# An antibody Fv against a GIY-YIG nuclease family protein

Our target is a GIY-YIG nuclease family protein from the Bacteroidota/Chlorobiota group, possibly just one domain of it. The site centers on a strand, flanked by helices and loops, and mixes hydrophobic with charged side chains. Every structure and every change in binding we discuss is computed, not measured.

Here is the target: MFSVYILQSESTGTYYVGQTQDVHKRLLRHNAGGSPSTRAARPWTLKYHKEFTTRSEAVKAERYIKRQKSHQFIQKVIEEGLQIVRGSRHPDAIGT

And here is the starting Fv: VH: QVQLVQSGAELKKPGSSVKVSCKASGYTSTDIVINWVKQAPGQGLEWIGRIFLGSGYTHYNQDFKDKATLTVDKSTNTAYMELSSLRSEDTAVYYCARKFNIRFGDWGQGTLVTVSS VL: DIQMTQSPSTLSASVGDRVTITCKASENLIKILSWYQQKPGKAPKLLIYGASKLKTGVPSRFSGSGSGTDFTLTISSLQPDDFATYYCGQGLLRSATFGQGTKVEVK

Structure prediction before any mutation:
């Protein structure tokens, strides 16, 4: 299984979006300081994750969320989730 | 919101099988993961496994790999759990539950399966 | 698998009491723990997720705290509707696990 995930910094309130095969292990690594990009804003909490059967789906979901560059969009994903719309070739098929 | 409606109570003899249904409704996507949970009389909650309604992909608790089989009918948005070779220890209420994000917010009403001679 | 141990198993209390239930996990859950309420003959009901976030519609007398391996559910002033069994649970991994439950009953 592959996951897209959203973290929020407890210290700054900022969001981090990633993808992984193991959300639990990855979150522990972020909070242990194992990633430069998240080290300074520790600790992080998991706000959202969604599982996919393929890495390609998880990477597409990650890119889709990141390209919105919107705090409000991330909050909507956290509350309502990502949805996959059948029959679409567009990344928006993973939208809410 | 998502509603989960389960099939009715079952009275079964040892050695038989039973198939419990869980119909999901009130959602706009087929991207739902249904989890199954056993609660024996007077006992706690024990996770059996899960199934993705969209793909039919499954994961099982090792203790239930030879007991439970999870399937889906995508045309009716219904998950099924079949319990085989029923024994008295299989007497329990069986729940289906939808995992959203990190939580089980939607639960079916439960299906009592009683196994007696 | 992650094991979850609740304390106490049974708790006798009166209306108005402050009730505290603990849950200890065998692995670091960070804050990814939920609390459920169950009444006889009914399905479990989600109260709290993410260790401390109240589900919409849950009374504010319920609160959750903790991180890592140690978590607490508190009922600040027990009401008649709160006599029930409470479970902690995790569903972060592809599997789910639950504590053994804590029955809160009339003193």
């Amino acid at each position: 299984m592959f996951s897209v995930y959203i973290l929020q910094s407890e210290s700054t309130g900022t969001y981090y979006v990633g993808q992984t095969q193991d959300v639990h292990k990855r979150l522990l690594r972020h909070n242990a300081g194992g990633s430069p990009s998240t080290r300074a804003a520790r600790p992080w909490t998991l706000k959202y994750h969604k599982e996919f059967t393929t890495r390609s789906e998880a990477v597409k979901a990650e890119r889709y969320i990141k390209r919105q560059k919107s705090h409000q969009f991330i909050q909507k994903v956290i509350e309502e989730g990502l949805q996959i719309v059948r029959g679409s070739r567009h990344p928006d098929a993973i939208g809410t | 919101q998502v509603q989960l409606v389960q099939s009715g109570a079952e009275l079964k003899k040892p050695g038989s099988s039973v198939k419990v249904s869980c119909k999901a409704s009130g959602y706009t996507s087929t991207d739902i993961v249904i989890n199954w949970v056993k609660q024996a009389p007077g006992q706690g909650l024990e996770w059996i496994g899960r199934i993705f309604l969209g793909s039919g992909y499954t994961h099982y608790n090792q203790d239930f790999k030879d007991k439970a089989t999870l399937t889906v009918d995508k045309s009716t948005n219904t998950a099924y759990m079949e319990l085989s070779s029923l024994r008295s220890e299989d007497t329990a209420v069986y729940y289906c539950a939808r995992k959203f994000n990190i939580r089980f917010g939607d639960w079916g009403q439960g299906t009592l399966v009683t196994v007696s001679s | 698998d992650i094991q979850m141990t609740q304390s106490p198993s049974t708790l006798s209390a009166s209306v108005g009491d402050r009730v505290t239930i603990t849950c200890k996990a065998s692995e670091n859950l960070i804050k990814i723990l939920s609390w459920y309420q169950q009444k006889p003959g009914k399905a479990p009901k989600l109260l709290i997720y993410g260790a401390s976030k109240l589900k919409t519609g849950v009374p504010s007398r319920f609160s959750g705290s903790g991180s890592g391996t140690d978590f607490t559910l508190t009922i600040s002033s027990l009401q008649p509707d709160d006599f029930a069994t409470y479970y902690c649970g995790q569903g972060l991994l592809r599997s789910a696990t639950f504590g053994q439950g804590t029955k809160v009953e009339v003193k």

Numbering runs sequentially along each chain. H: and L: mark the binder's heavy and light chains, and residues without a prefix belong to the target.

At the outset, CDR-H3 lies along the strand at Lys47 to His49 and reaches over to Glu80 and Gly81. CDR-H2 covers Met1, Glu51 and Thr53, while CDR-H1 meets Lys50 and Gln83. The light chain mainly faces the helix bearing His24, Leu27 and Leu28. We compare each candidate with the running best, initially this starting design.

## The light chain and CDR-H3

We begin with mutant L:I30E, where predicted target binding is enhanced. In CDR-L1, L:Ile30 rests against Leu27 and Leu28. Glutamate keeps those contacts and adds a hydrogen bond to Asn31, while H:Lys99 picks up one to His49. The likely lesson is that a hydrophobic patch with a polar rim suits a side chain with a nonpolar stem and a polar tip. We carry this mutation forward.

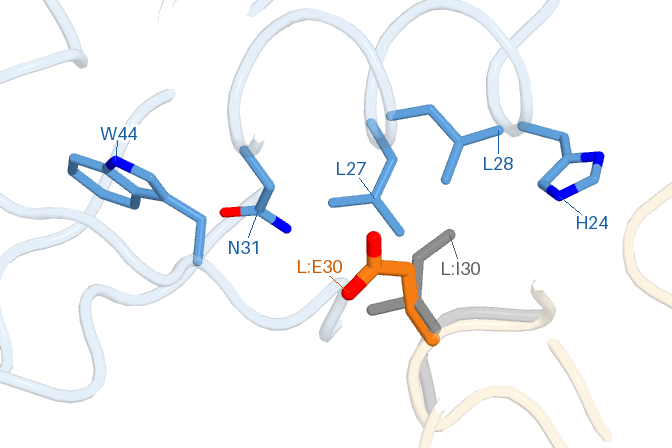
L:I30E beside His24, Leu27, Leu28 and Asn31, with the old side chain gray, the new one orange and target residues blue. Dashes in these pictures mark polar contacts in a single prediction; the text counts only contacts that most of the models share.

As long as H:F100R and L:E30S are included, the binder is predicted to underperform the running best. In CDR-H3, H:Phe100 lies across Glu79, Glu80 and Gly81, whereas arginine only grazes Glu79. Serine keeps Leu27 but loses Leu28 and Asn31. H:Ile102 gains contact with Leu46, yet both mutated positions give up interactions, so either could be responsible.

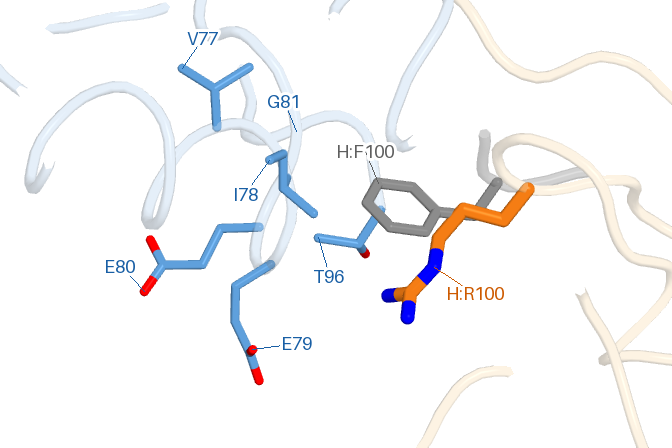
H:F100R near Glu79, Glu80 and Gly81.

Once L:L92V and L:L93S are introduced, the modelled binder becomes neither tighter nor weaker. Both CDR-L3 leucines touch His24. Valine keeps that contact but lets go of Val23, and serine makes no lasting contact. Some heavy-chain contacts fade too, including the H:Lys99 hydrogen bond. This edge seems to tolerate smaller side chains, but we keep the running best.

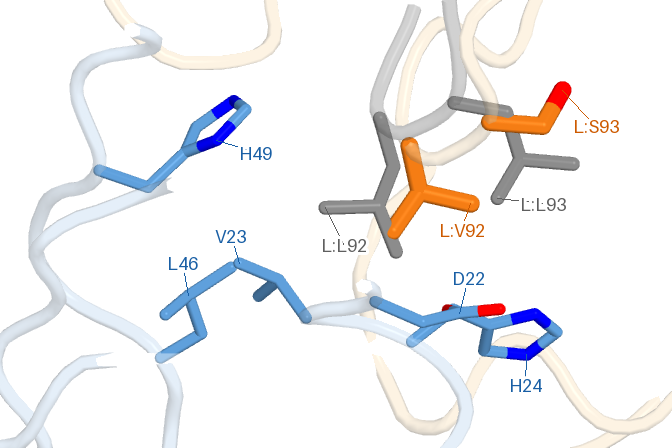
L:L92V and L:L93S near Val23 and His24.

Relative to the running best, H:N101S with L:L92I makes the predicted interaction stronger. H:Asn101 hydrogen-bonds to the backbone of Lys47 and His49. Serine gives up Lys47 but keeps the His49 bonding and the contact with Tyr48. Isoleucine covers Val23 and His24, just as leucine does. Elsewhere, H:Phe100 gains Tyr48 and H:Lys99 loses its hydrogen bond. Perhaps the smaller serine lets the loop settle against the strand, though we cannot divide the credit. Both mutations go forward.

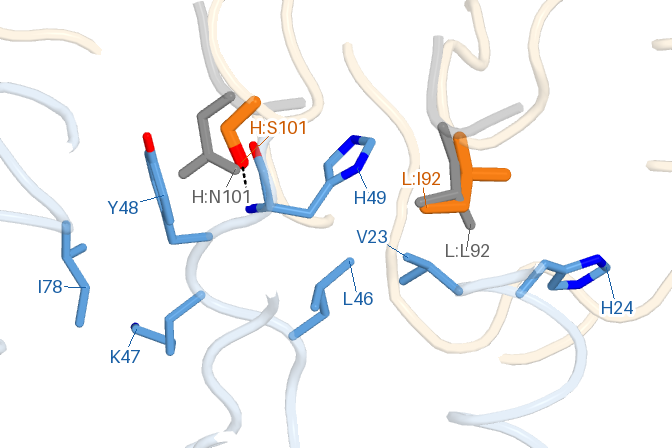
H:N101S and L:L92I with Val23, His24, Lys47, Tyr48 and His49.

## CDR-H2 and other loops around the strand

Looking at H:G54R, the computed binding verdict is neutral. This CDR-H2 glycine has no stable partner, and arginine reaches out to form a salt bridge with Glu57. An exposed ion pair may barely repay the cost of shedding water and fixing a flexible side chain. Glycine stays.

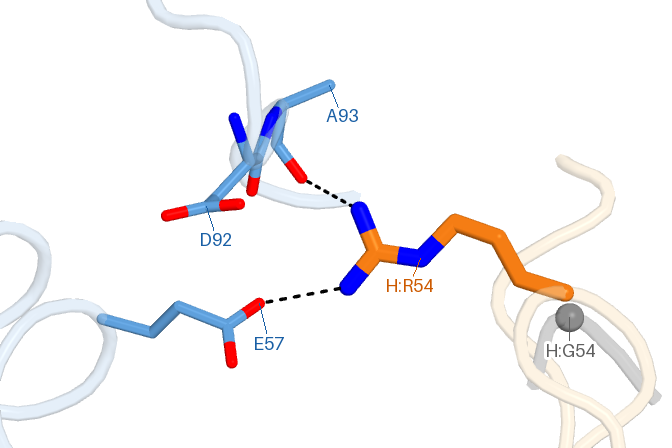
H:G54R with Glu57, Asp92 and Ala93.

In mutant H:F52Y plus L:I32L, predicted binding is preserved. Tyrosine keeps the phenylalanine's contacts with Met1 and Glu51 and adds a hydrogen bond to Glu51. Leucine, like isoleucine, sits against Leu27 and Leu46. Among other shifts, Glu51 trades its salt bridge with H:Arg50 for one with H:Lys99, and H:His59 leaves Met1. This looks like an even exchange, and we retain neither mutation.

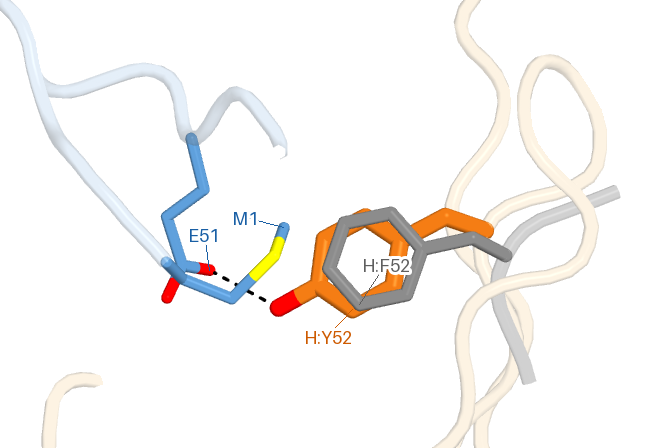
H:F52Y beside Met1 and Glu51.

With H:S55N and H:I102V included, the binder is expected to outbind the running best. In CDR-H2, H:Ser55 only brushes Thr53, while the longer asparagine hydrogen-bonds to it. In CDR-H3, H:Ile102 scarcely meets Leu46 and His49, yet the smaller valine nestles against both, suggesting a better fit. The backbone of H:Ser101 loses its bond to His49, and L:Leu93 eases off His24. Either mutation could supply the gain, and both join the running best.

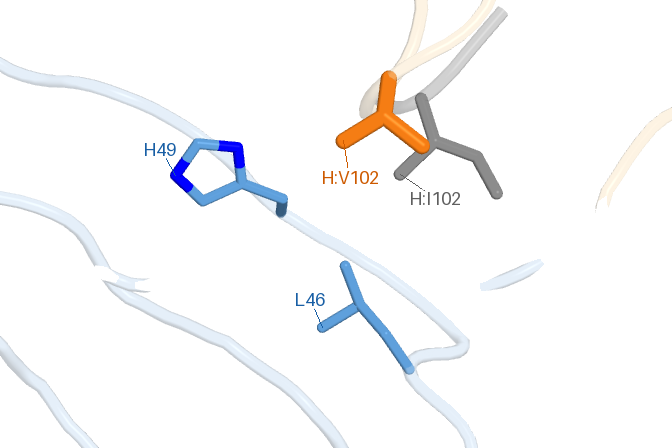
H:I102V beside Leu46 and His49.

Once H:I32L is introduced, predicted binding becomes neither tighter nor weaker. We are now in CDR-H1, where neither side chain makes steady contact with the target. L:Leu93 returns to His24, with no evident benefit, and we keep the isoleucine.

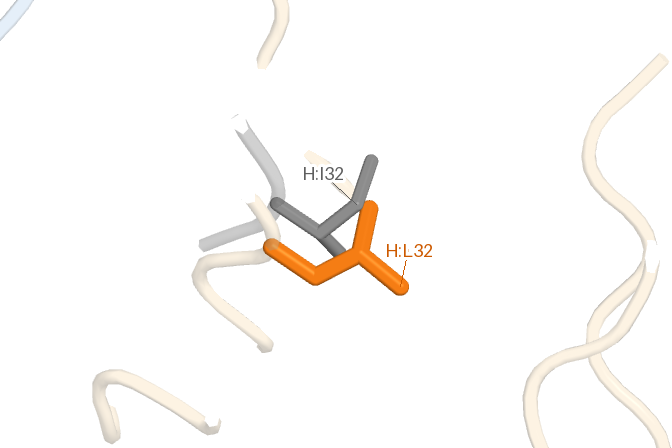
H:I32L, with no target residue close enough to be drawn.

## The strand and the neighboring helix

Relative to the running best, H:S101N with L:E30I makes the modelled interaction weaker. Both mutations restore starting residues. Asparagine regains the Lys47 backbone bond, but isoleucine loses Asn31, and L:Ile32 slips off Leu27. That agrees with the benefit we saw for L:Glu30 alone, although it leaves the separate effect of H:Ser101 unsettled.

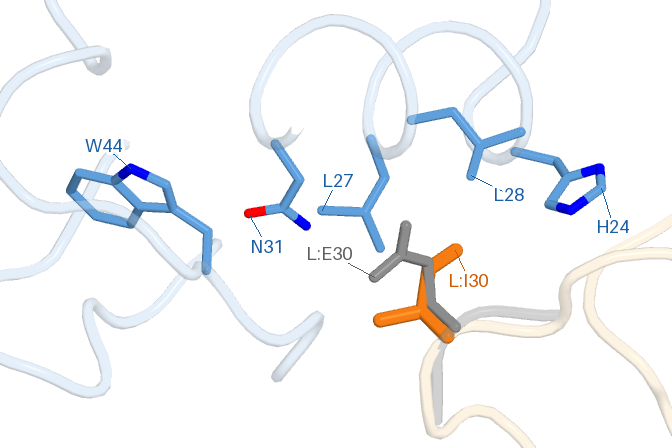
L:E30I near Leu27, Leu28 and Asn31.

Looking at H:R50G with L:I92L, the predicted verdict is strongly unfavorable. Glycine erases the salt bridge from CDR-H2 to Glu51, and H:Ser101 loses contact with Tyr48. Leucine touches His24 just as isoleucine does. I suspect the missing arginine, since it takes away both a charge partner and considerable bulk, but this pair does not isolate it.

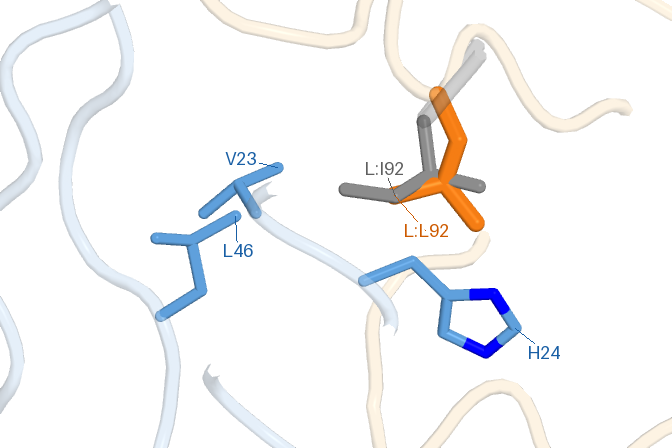
L:I92L near Val23, His24 and Leu46.

In mutant H:R50Y plus H:S101L, predicted binding is greatly diminished. The complex cannot be placed with confidence, so we have no new contacts to read. From chemistry alone, tyrosine lacks the charge that pairs H:Arg50 with Glu51, and leucine lacks the hydroxyl that H:Ser101 can offer the His49 backbone. Either loss might matter.

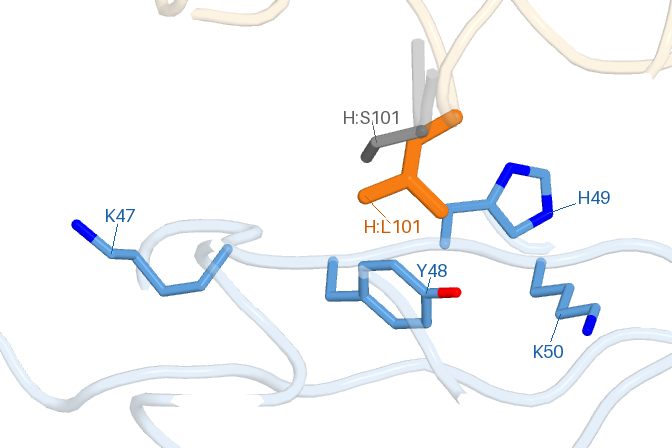
H:S101L laid onto the earlier design's pose, beside Lys47, Tyr48, His49 and Lys50.

As long as H:F100L is included, the binder is expected to fall far short of the running best. Phenylalanine spans Tyr48, Glu80 and Gly81, while leucine holds only Glu80, and H:Val102 loses His49 as well. New hydrogen bonds, from H:Ser101 to His49 and from H:Arg103 to the Ile78 backbone, do not compensate. This mutation stands alone, so we can infer that hydrophobicity is not enough here: the broad, flat ring seems to matter.

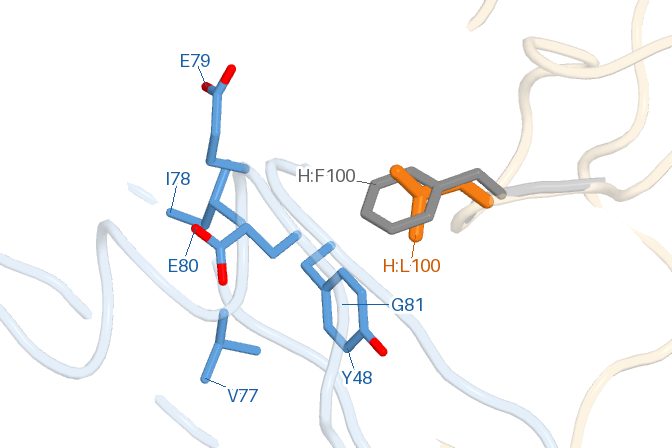
H:F100L among Tyr48, Glu80 and Gly81.

Once L:K53E is introduced, the modelled binder is no tighter and no weaker. In CDR-L2, L:Lys53 sits close to the like-charged Lys47, and glutamate turns that encounter into a salt bridge. Water may screen these charges enough that their sign matters little. We leave the lysine in place.

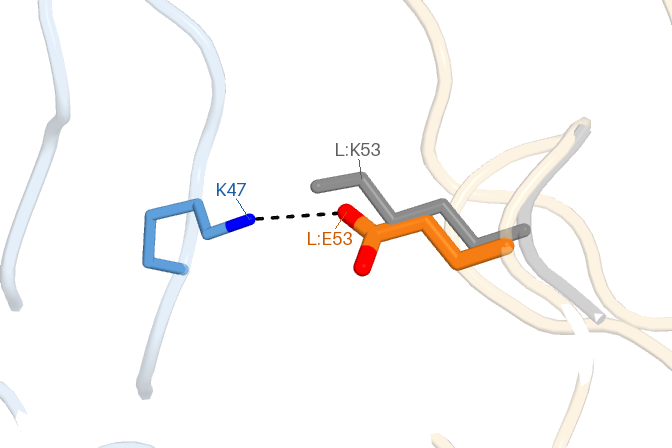
L:K53E beside Lys47.

Relative to the running best, H:T30I with H:S101L makes the predicted interaction much weaker. Again there is no trustworthy model of the complex. H:Thr30, in CDR-H1, only skims Ile84 and Arg86, whereas H:Ser101 sits against Tyr48 and bonds to the His49 backbone. Both candidates with H:Leu101 fare badly, suggesting that a bulky nonpolar group does not suit this stretch of backbone, though leucine is never tested alone.

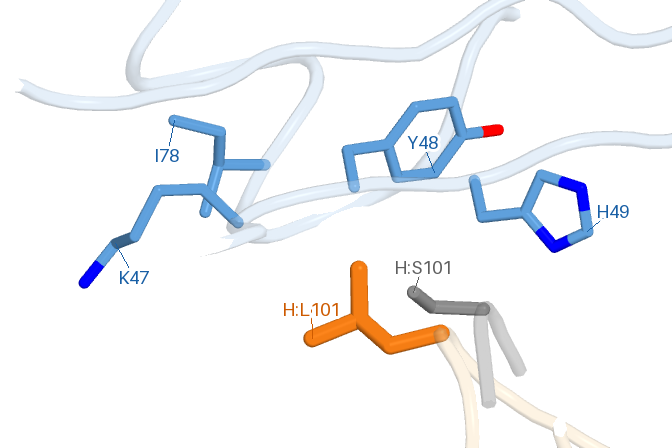
H:S101L laid onto the earlier design's pose, near Lys47, Tyr48, His49 and Ile78.

Looking at H:G54V with L:I32W, the computed verdict is strongly unfavorable. Valine, like glycine, finds no steady partner. Tryptophan keeps the isoleucine's contacts with Leu27 and Leu46 and adds Thr45, while H:Val102 loses His49. The contacts do not readily explain so large a drop. The big ring may crowd the interface, or a beta-branched valine may strain a loop that accepts arginine.

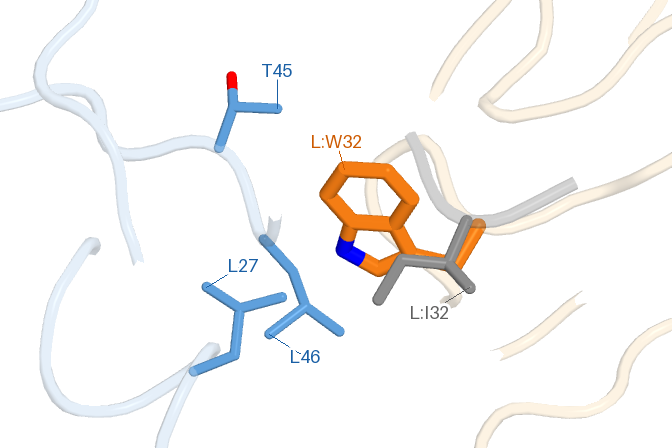
L:I32W against Leu27, Thr45 and Leu46.

In mutant H:F100R plus L:K53E, predicted binding is diminished. Arginine touches Glu80 and hydrogen-bonds to the backbone of Glu79 and Glu80, but gives up the ring's contacts with Tyr48 and Gly81. H:Val102 again loses His49, although H:Ser101 and L:Ile92 gain backbone bonds to it. L:Glu53 pairs with Lys47 as before. Since L:K53E alone is neutral, the loss probably comes from replacing the phenylalanine.

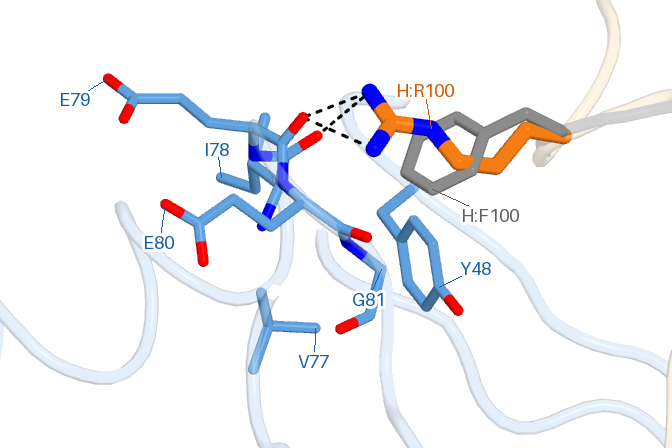
H:F100R among Tyr48, Glu79, Glu80 and Gly81.

## The rim at CDR-H1 and CDR-L3

With H:S29F included, the binder is predicted to track the running best closely. Neither serine nor phenylalanine holds a contact with the target from this CDR-H1 position. The added ring apparently has nothing to work with, so serine stays.

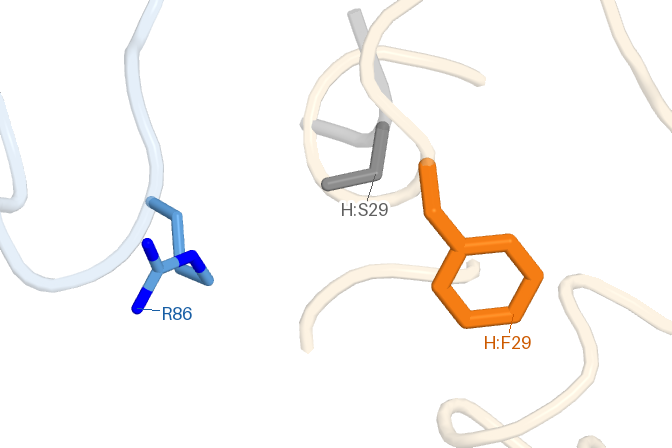
H:S29F with Arg86.

Once L:L93F is introduced, predicted binding becomes neither tighter nor weaker. Leucine only grazes His24, while phenylalanine rests against it, and L:Lys53 is no longer close to Lys47. Recall that serine here, alongside L:L92V, is also neutral, so this position seems to contribute little. We keep leucine.

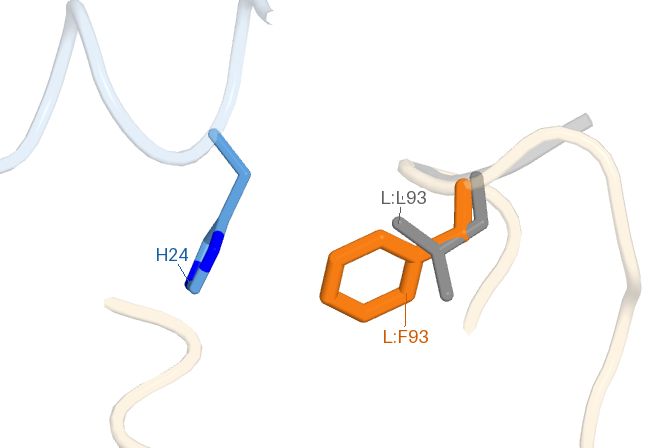
L:L93F beside His24.

## What this target wants

The best design overall is the candidate that adds H:S55N and H:I102V to L:I30E, H:N101S and L:L92I. It is predicted to bind far better than the start, and its interface is modelled with confidence.

Here is its sequence: VH: QVQLVQSGAELKKPGSSVKVSCKASGYTSTDIVINWVKQAPGQGLEWIGRIFLGNGYTHYNQDFKDKATLTVDKSTNTAYMELSSLRSEDTAVYYCARKFSVRFGDWGQGTLVTVSS VL: DIQMTQSPSTLSASVGDRVTITCKASENLEKILSWYQQKPGKAPKLLIYGASKLKTGVPSRFSGSGSGTDFTLTISSLQPDDFATYYCGQGILRSATFGQGTKVEVK

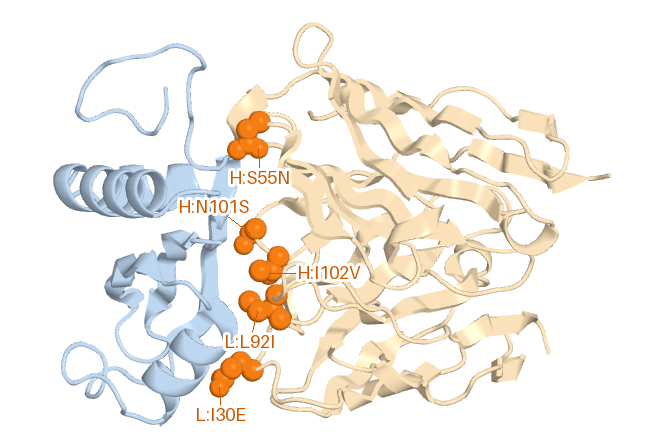
The final complex, with the target pale blue, the binder pale orange and side chains that differ from the start as orange spheres.

Along the strand, the predictions favor an aromatic ring at H:100, spanning Tyr48, Glu80 and Gly81. They favor a small polar residue at H:101 for the His49 backbone, a compact hydrophobic one at H:102 for Leu46 and His49, and arginine at H:50 for Glu51. In CDR-H2, the preferred design has a ring at H:52 over Met1 and Glu51, and asparagine at H:55 reaching Thr53. Of these preferences, only the one at H:100 rests on a mutation tested alone.

On the helix, the clearest predicted gain comes from glutamate at L:30, which covers Leu27 and Leu28 while bonding to Asn31. Medium-sized aliphatic residues suit L:32, against Leu27 and Leu46, and L:92, against His24.

The predictions argue against leucine or arginine at H:100. With less certainty, because these come in pairs, they discourage replacing H:Arg50, putting leucine at H:101, and combining H:Val54 with L:Trp32. Extra salt bridges to Glu57 or Lys47, and extra bulk at H:29 or L:93, bring no predicted gain. What the predictions favor is a close fit along the strand and helix, with polar groups placed where they can reach a partner without giving up that fit.